Client: The target is gamma-glutamylcyclotransferase from Polycladomyces: MHRLPFFVYGSLRPGNIHYDRLLKGKTVNETPARVRGFLYTHVSLPWPCLVPGDGEVKGELIHIAPDVYDSVMVALDDWEDYDPRDEAGSLYLRKVVTAITADGREEQAWCYFWNGSERELGERVEDGDWSKRYV

The starting binder is: MTRDEAVEELLAILDAIRAVVERYAREGSSPVPDAVVDDFEAAFERLRGHLSAEQRRQARLVLRLLKGKSH

Co-folded model of the target and the binder:
Amino acid sequence: MHRLPFFVYGSLRPGNIHYDRLLKGKTVNETPARVRGFLYTHVSLPWPCLVPGDGEVKGELIHIAPDVYDSVMVALDDWEDYDPRDEAGSLYLRKVVTAITADGREEQAWCYFWNGSERELGERVEDGDWSKRYV
Amino acid sequence: MTRDEAVEELLAILDAIRAVVERYAREGSSPVPDAVVDDFEAAFERLRGHLSAEQRRQARLVLRLLKGKSH
Repeated sequence: MHRLPFFVYGSLRPGNIHYDRLLKGKTVNETPARVRGFLYTHVSLPWPCLVPGDGEVKGELIHIAPDVYDSVMVALDDWEDYDPRDEAGSLYLRKVVTAITADGREEQAWCYFWNGSERELGERVEDGDWSKRYV
Repeated sequence: MTRDEAVEELLAILDAIRAVVERYAREGSSPVPDAVVDDFEAAFERLRGHLSAEQRRQARLVLRLLKGKSH
């Protein structure tokens, strides 16, 4: 069974309340990393929208403890409104990405991408770093 | 009323509700009782097979706002 880490770039990053609620106590490590992509805010809501592209997005690789991996994936899918039985109708999609750690190593990871309309994409987050955004 | 007409009315209500809930989400309040949110979610689950993918995404976004979820 392939148990990839999760790349998180928004409210699930360590130090945020939703990390504490959903991930704290269930991880074996958290490592700074980045992925290729463009990060936007939603046009009218303070939400991060990650889309494919050749930009850079900062976040963390979160390795989940093996004994809770499946339950954590279910909880994260629910939080992101990803339904694996209805991917086309999901708000975010869980996809595999290549994450690059600070030392240049590459790891495969799960990552949640915006699946809504491009018309709902607002301001580009130019440095790809949601930690500088309010809430 | 036909099923198609019921779906069209649901979608019109979703459009009207979305603008209101987006405003309240930006202002940090939730005007809708949990019981109403639960009923709306149950209606979505009952009708989802008759909605397009885009309509299901729209419904999920409205439900997320009604539940007070934030990224």

Consultant: All structures here are computed, and each effect on binding is a judgment from a modelled interface rather than a measurement.

Client: Take R18G, R60K and H71R. In the binder, helix 1's R18 pairs with target E120, helix 3's R60 pairs with target D83 and D86, and the tail's H71 rests on target W47, P48 and Y92. Would you expect these mutations to help engagement?

Consultant: No, they should hinder it. G18 has no stable contact, K60 only lies against target G89, and R71 grazes target S11 and H18. Lysine keeps the charge but not the salt bridges, perhaps because it lacks arginine's reach and forked tip, though any of the three could be responsible.

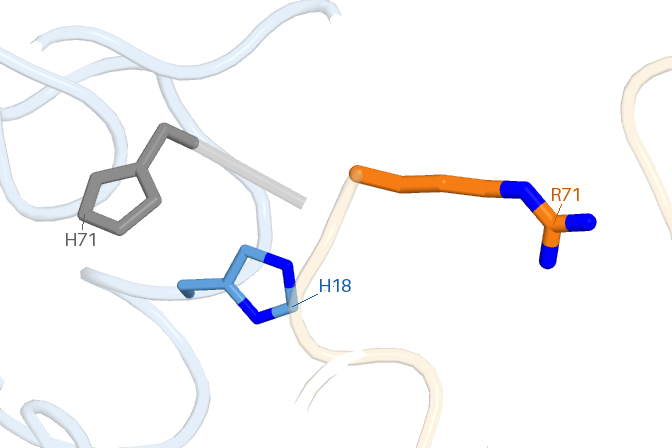
H71R near target H18, with the old binder overlaid on the new pose: old side chain gray, new orange, target residues blue. Each close-up shows one of several predicted models, with close polar atoms joined by dashes; the discussion ignores those that don't recur across predictions.

Client: Next are A25E and R26Y in helix 1, and A53G in helix 3. A25 brushes target L45, R26 hydrogen-bonds to the target's S44 backbone, and A53 sits against target A88. Do they reduce predicted affinity?

Consultant: No, it seems steady, and the parent sequence stays. E25 and Y26 make no lasting contact, and G53 skims target A88 and G89. The old contacts may be dispensable, or offset as binder R57 and Q58 pick up target E120.

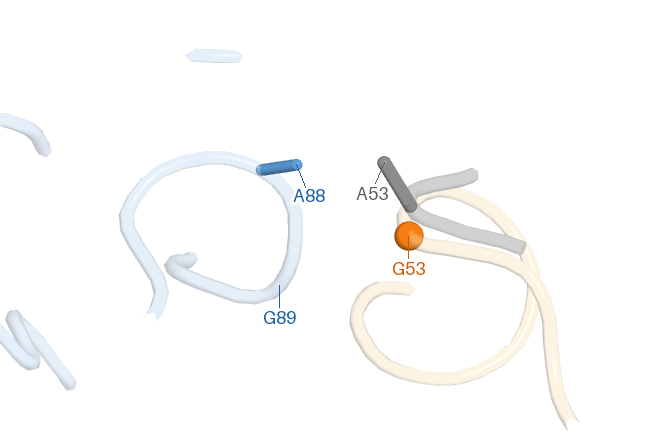
A53G beside target A88 and G89.

Client: What about A59S and L65A in helix 3, with H71Q? A59 has no regular partner, L65 leans on target L45 and W47, and H71 has its contacts with target W47, P48 and Y92. Do they cost us modelled binding?

Consultant: No, predicted binding improves, and this becomes the parent sequence. S59 stays unengaged, and A65 still meets L45 and W47. Q71 rests on P48 and makes backbone hydrogen bonds with target S11 and W130, while binder R57 gains a salt bridge to target E120. Less bulk may let the helix and tail settle better, but no mutation is tested alone.

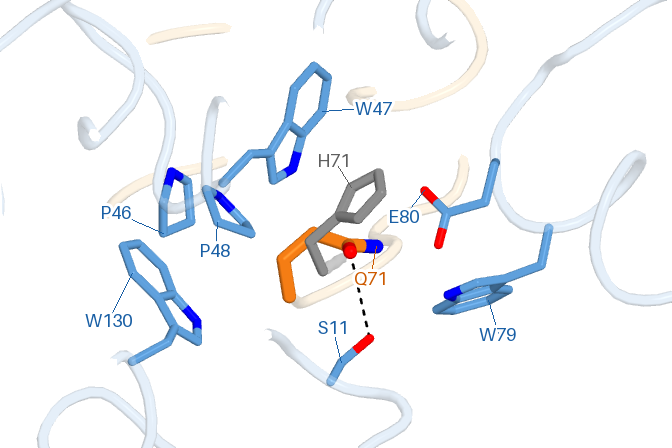
H71Q among target S11, W47, P48 and W130.

Client: Now A19P and V21A, at helix 1 positions with no steady target contact, plus S70N in the tail, where serine hydrogen-bonds to target H18. Should these help engagement?

Consultant: Yes, they are predicted to help, and all three join the parent sequence. N70 lies against target P46 and W47, while P19 and A21 remain out of contact. The tail's new resting place could contribute, though proline usually strains a helix and might also reshape the binder.

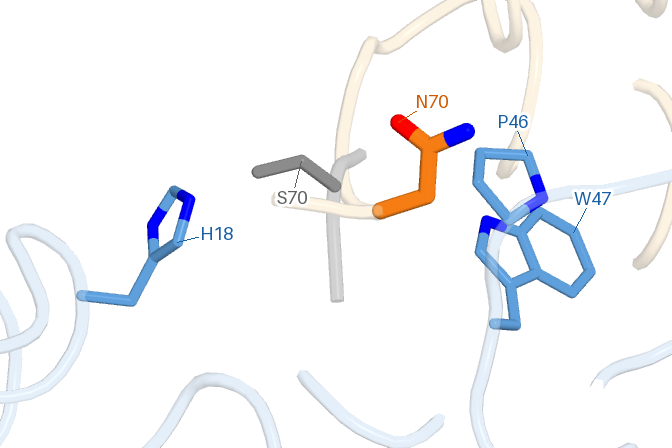
S70N with target H18, P46 and W47.

Client: Consider R60Y, K69Y and N70M. R60 pairs with target D83 and D86, and N70 touches target P46 and W47. In the tail, K69 pairs with target D81, lies on W79 and hydrogen-bonds to the D78 backbone. Is computed affinity reduced?

Consultant: Yes, it seems to decrease. Y60 rests against target D81, G89 and L91, Y69 hardly reaches W47, and M70 has no firm contact. Neutral rings probably cannot replace positive charges on this acidic surface.

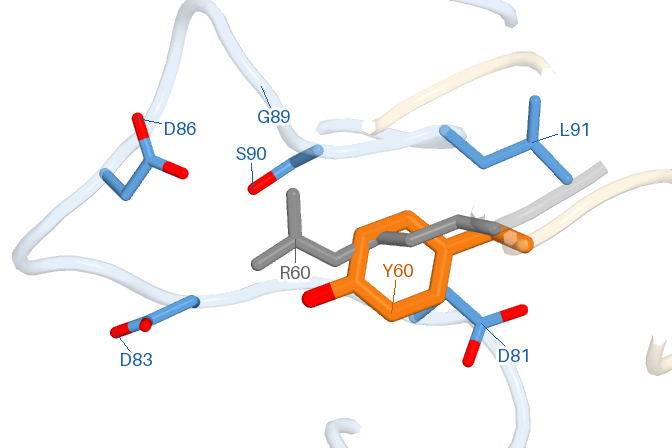
R60Y near target D81, D83, D86, G89 and L91.

Client: Then R48Y, A53L and N70W. R48, in helix 2, forms a salt bridge with target D83, A53 meets target A88, and N70 meets target P46 and W47. Any predicted cost?

Consultant: Yes, some binding is lost in the model. Y48 lies on target D86, while L53 and W70 keep the old partners. Binder R57 also loses target E120. The added bulk may shift the binder without adding much grip.

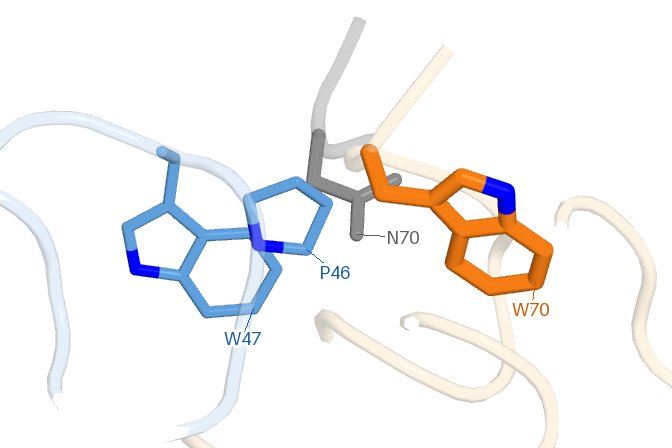
N70W beside target P46 and W47.

Client: R57Q, R60A and R64T all fall in helix 3. On the target, R57 holds E120 and N115, and R60 holds D83 and D86. R64 pairs with D81, hydrogen-bonds to the W79 backbone and lies on W47 and L91. Would you expect them to help?

Consultant: No, they should hinder engagement severely. The binder has no reliable placement, so I can't describe new contacts. These arginines probably anchor the helix as a group, matching the target's acids and backbone oxygens.

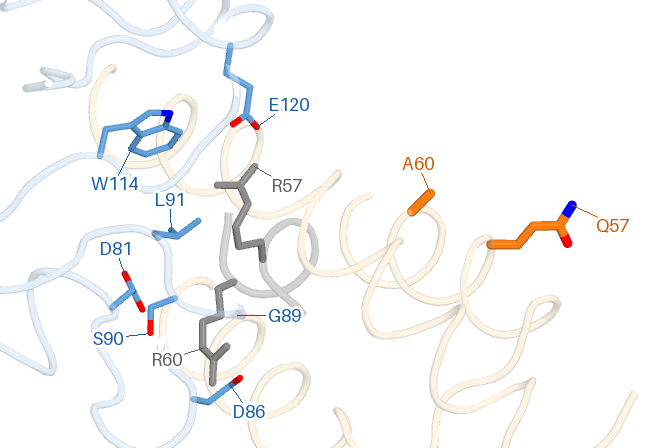
R57Q and R60A overlaid on the parent sequence's pose, near target D81, D86, G89 and E120.

Client: How about E22Q, R56N and Q71Y? E22, in helix 1, hydrogen-bonds to target S44 and touches L45. R56, in helix 3, pairs with target D86, and Q71 now only brushes target S11, N16 and H18. Does predicted affinity fall?

Consultant: Yes, it seems to fall sharply. Q22 keeps the old contacts, N56 scarcely reaches target D86 and G89, and Y71 lies against target S11, W47, P48 and Y92. The lost salt bridge is a plausible cause. So is the ring at 71, since binder K69 next to it lets go of the target's D78 backbone.

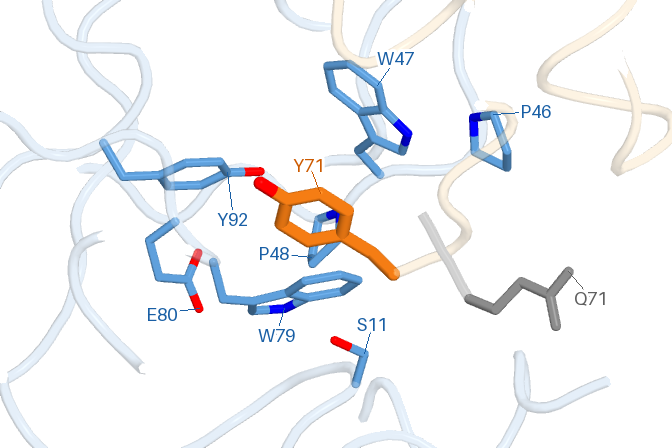
Q71Y among target S11, W47, P48 and Y92.

Client: K69E and N70W change the tail, where K69 engages target D78, W79 and D81, and N70 rests on target P46 and W47. Do they cost anything in the prediction?

Consultant: Yes, modelled binding weakens. E69 only grazes target H18, and W70 finds no stable partner. The target's aspartates likely repel glutamate, which could dislodge the tail, although tryptophan may share the blame.

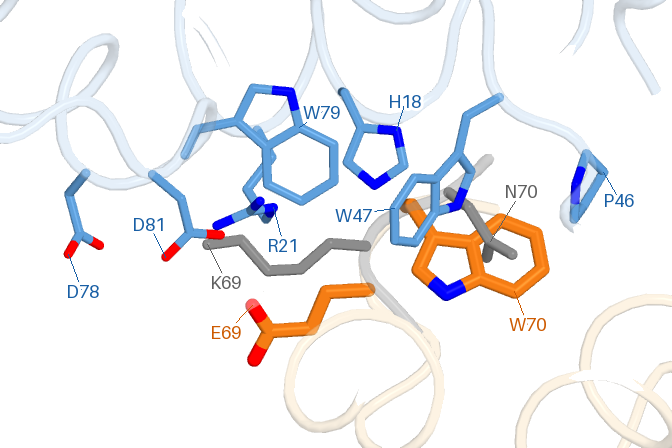
K69E and N70W near target H18, W47, D78, W79 and D81.

Client: Take E22M and R64H. E22 contacts target S44 and L45, and R64 spans target W47, W79, D81 and L91. Should engagement benefit?

Consultant: No, it is expected to suffer. M22 keeps only L45. H64 still lies on W47 and L91 and hydrogen-bonds to D81, but the salt bridge and the bond to W79 are gone. Histidine, shorter and mostly neutral, seems to do only part of arginine's job.

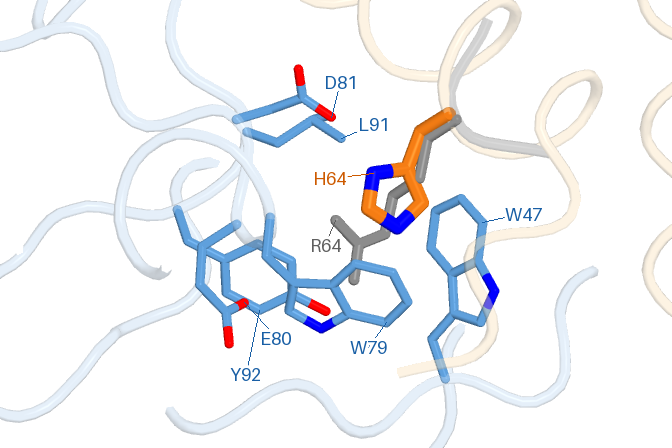
R64H with target W47, W79, D81 and L91.

Client: Next come E22D, R26E and R48F. E22 meets target S44 and L45, R26 skims target S44 and P46, and R48 pairs with target D83. Do they lower computed affinity?

Consultant: Yes, it seems to drop a long way. D22 and E26 hold no steady contact, and F48 rests on target D86. Removing two arginines and adding an acid probably suits this acidic site poorly, though the contacts alone don't explain so large a loss.

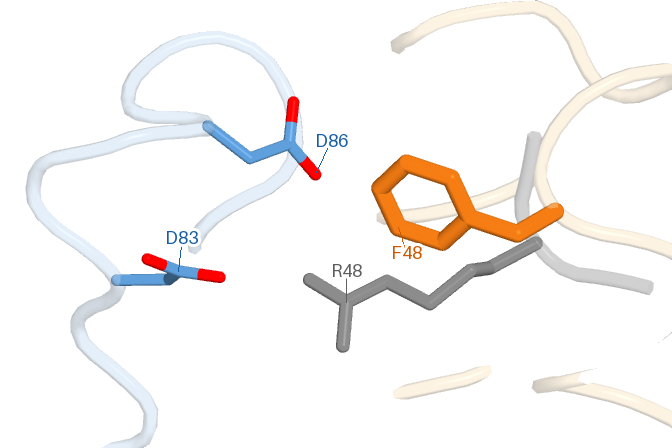
R48F near target D83 and D86.

Client: What of L61M and R64Y? L61, in helix 3, nestles against target L45, W47 and L91, beside R64 and its salt bridge to target D81. Is there a predicted cost?

Consultant: Yes, a large loss of modelled binding. M61 keeps L45 and W47 but not L91. Y64 lies against target W47, W79, D81 and L91 and even keeps the W79 backbone bond, yet cannot form a salt bridge. Binder R57 also loses target N115 and E120, suggesting that the helix shifts.

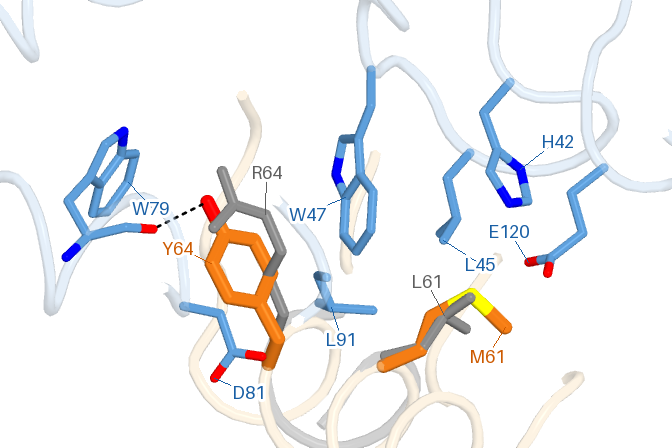
R64Y and L61M among target L45, W47, W79, D81 and L91.

Client: Now E22L, R48K and H50Y. E22 touches target S44 and L45, R48 pairs with target D83, and H50, in helix 2, has no regular partner. Would you expect better engagement?

Consultant: No, predicted engagement seems unaffected, so the parent sequence stands. L22 keeps L45, K48 only brushes D83, and Y50 stays unengaged. Neither the S44 hydrogen bond nor this salt bridge looks essential, though keeping a positive charge at 48 may matter.

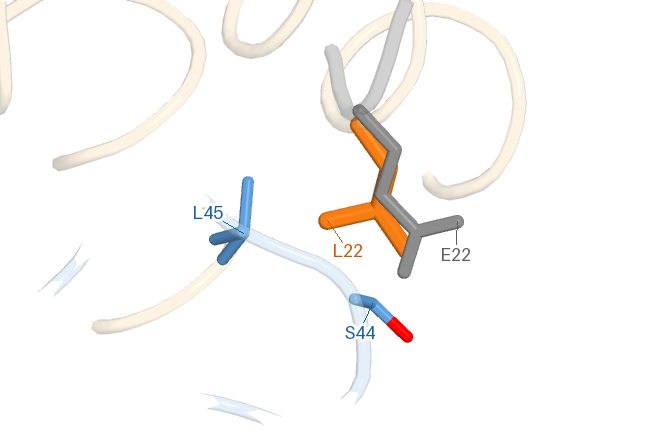
E22L beside target S44 and L45.

Client: Consider A53G, L61H and R64Y. A53 touches target A88, L61 sits on target L45, W47 and L91, and R64 engages target W47, W79, D81 and L91. Is affinity reduced in the model?

Consultant: Yes, it seems greatly reduced. G53 skims target A88 and G89, H61 loses L91, and Y64 keeps only D81 and L91, without a salt bridge. A53G appeared earlier in a design that held steady, so I suspect the polar ring on a greasy patch and the missing arginine.

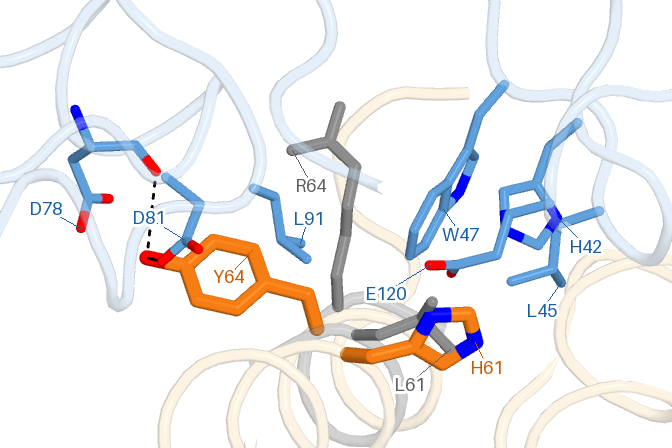
R64Y and L61H near target L45, W47, D81 and L91.

Client: Then R60I and A65S. R60 pairs with target D83 and D86 and hydrogen-bonds to the G89 backbone, while A65 rests on target W47. Do they cost us predicted binding?

Consultant: Yes, computed binding declines. I60 lies against target D81 and L91, and S65 hardly touches target L45 and W47. Like lysine and tyrosine, isoleucine fails to reproduce arginine's polar bonds, which likely matters. Serine may also suit the tryptophan less well than alanine does.

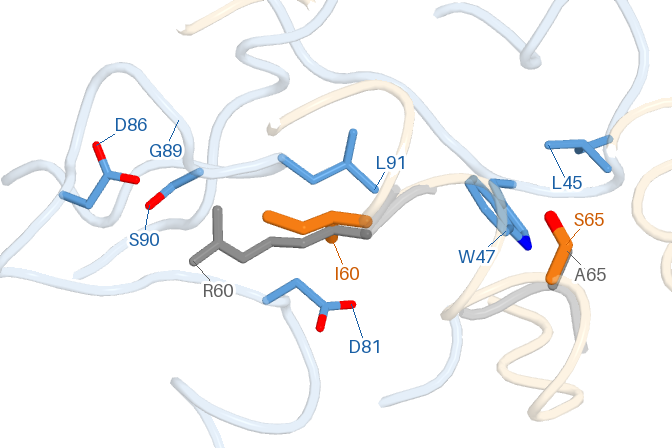
R60I and A65S near target W47, D81, D86, G89 and L91.

Client: L10F is in helix 1 and S30N is in a loop, and neither old residue has a steady target contact. Should they help engagement?

Consultant: Yes, they should help, and both enter the parent sequence. Neither new residue engages the target, so contacts don't explain the predicted gain. An effect on the binder's own fold is possible.

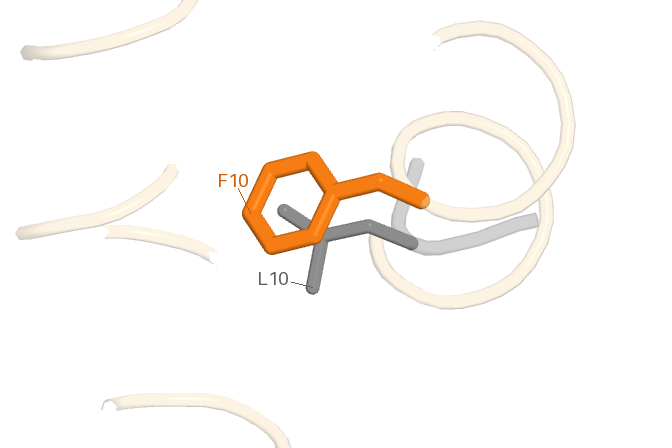
L10F, with no target residue close enough to draw.

Client: Take R57V, L61D and R64G. On the target, R57 engages G89, S90, N115 and E120, L61 covers L45, W47 and L91, and R64 holds W79 and D81. Does predicted affinity decrease?

Consultant: Yes, it seems to collapse, and the model cannot place the binder with confidence. Presumably helix 3 cannot afford to lose two arginines while putting an acid on the hydrophobic patch, and glycine may loosen the helix too.

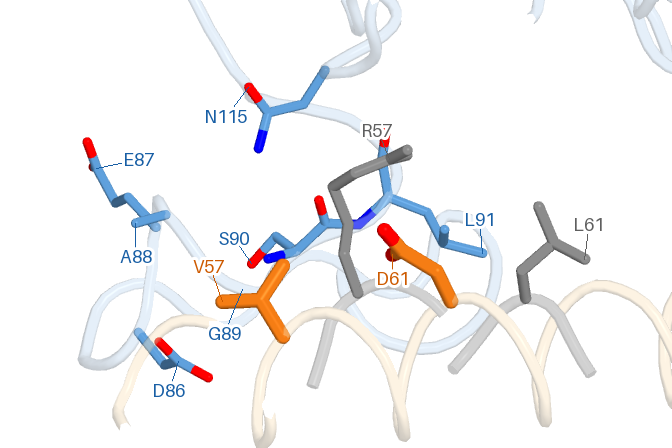
R57V and L61D overlaid on the parent sequence's pose, near target G89, S90, L91 and N115.

Client: What about A25T, A65G and K69R? A25 rests on target P46, A65 on target W47, and K69 engages target W47, D78, W79 and D81. Any cost in the model?

Consultant: Yes, predicted binding is much weaker. R69 keeps all of lysine's contacts, but T25 has no stable partner, G65 barely reaches W47, and binder E22 loses target S44 and L45. That points tentatively to the lost alanines, which fit closely and favor helices.

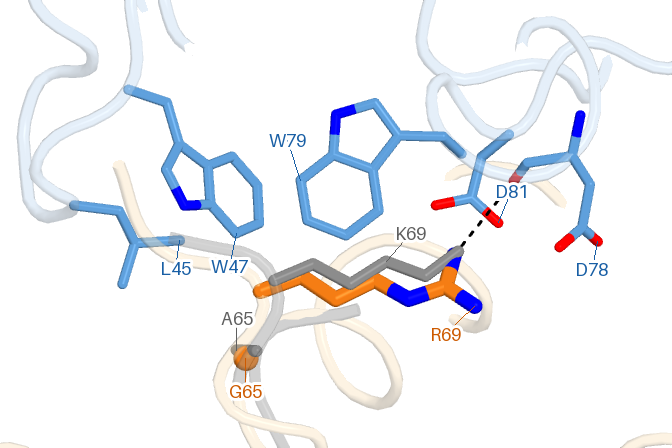
K69R and A65G with target L45, W47, D78, W79 and D81.

Client: Which design comes out best overall?

Consultant: The one carrying L10F, A19P, V21A, S30N, A59S, L65A, S70N and H71Q. It is predicted to bind far better than the start, with a confidently modelled interface: MTRDEAVEEFLAILDAIRPVAERYAREGSNPVPDAVVDDFEAAFERLRGHLSAEQRRQSRLVLRALKGKNQ

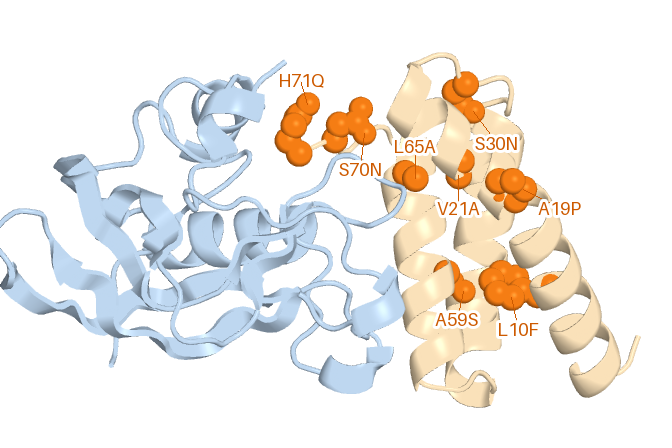
The whole final complex, target pale blue and binder pale orange, with side chains that differ from the start as orange spheres.

Client: So what does this target want from a binder?

Consultant: The predictions favor a positively charged helix 3 with a hydrophobic center. Binder R57 reaches target E120 and N115, R56 reaches D86, R60 reaches D83 and D86, and R64 reaches D81 and the W79 backbone. Leucine at binder position 61 covers target L45, W47 and L91, with alanine at 65 against W47. In the tail they favor a positive residue at 69 facing target D78 and D81, followed by modest polar residues such as N70 and Q71. Binder positions 22, 26 and 50 look more forgiving.

They disfavor replacing those helix 3 arginines, even with residues that still touch the target. Acids at binder positions 61 or 69, aromatic rings at 48 or in the tail, and serine or glycine at 65 also appear only in designs predicted to be weaker. Because the mutations come in groups, each of these preferences remains an inference.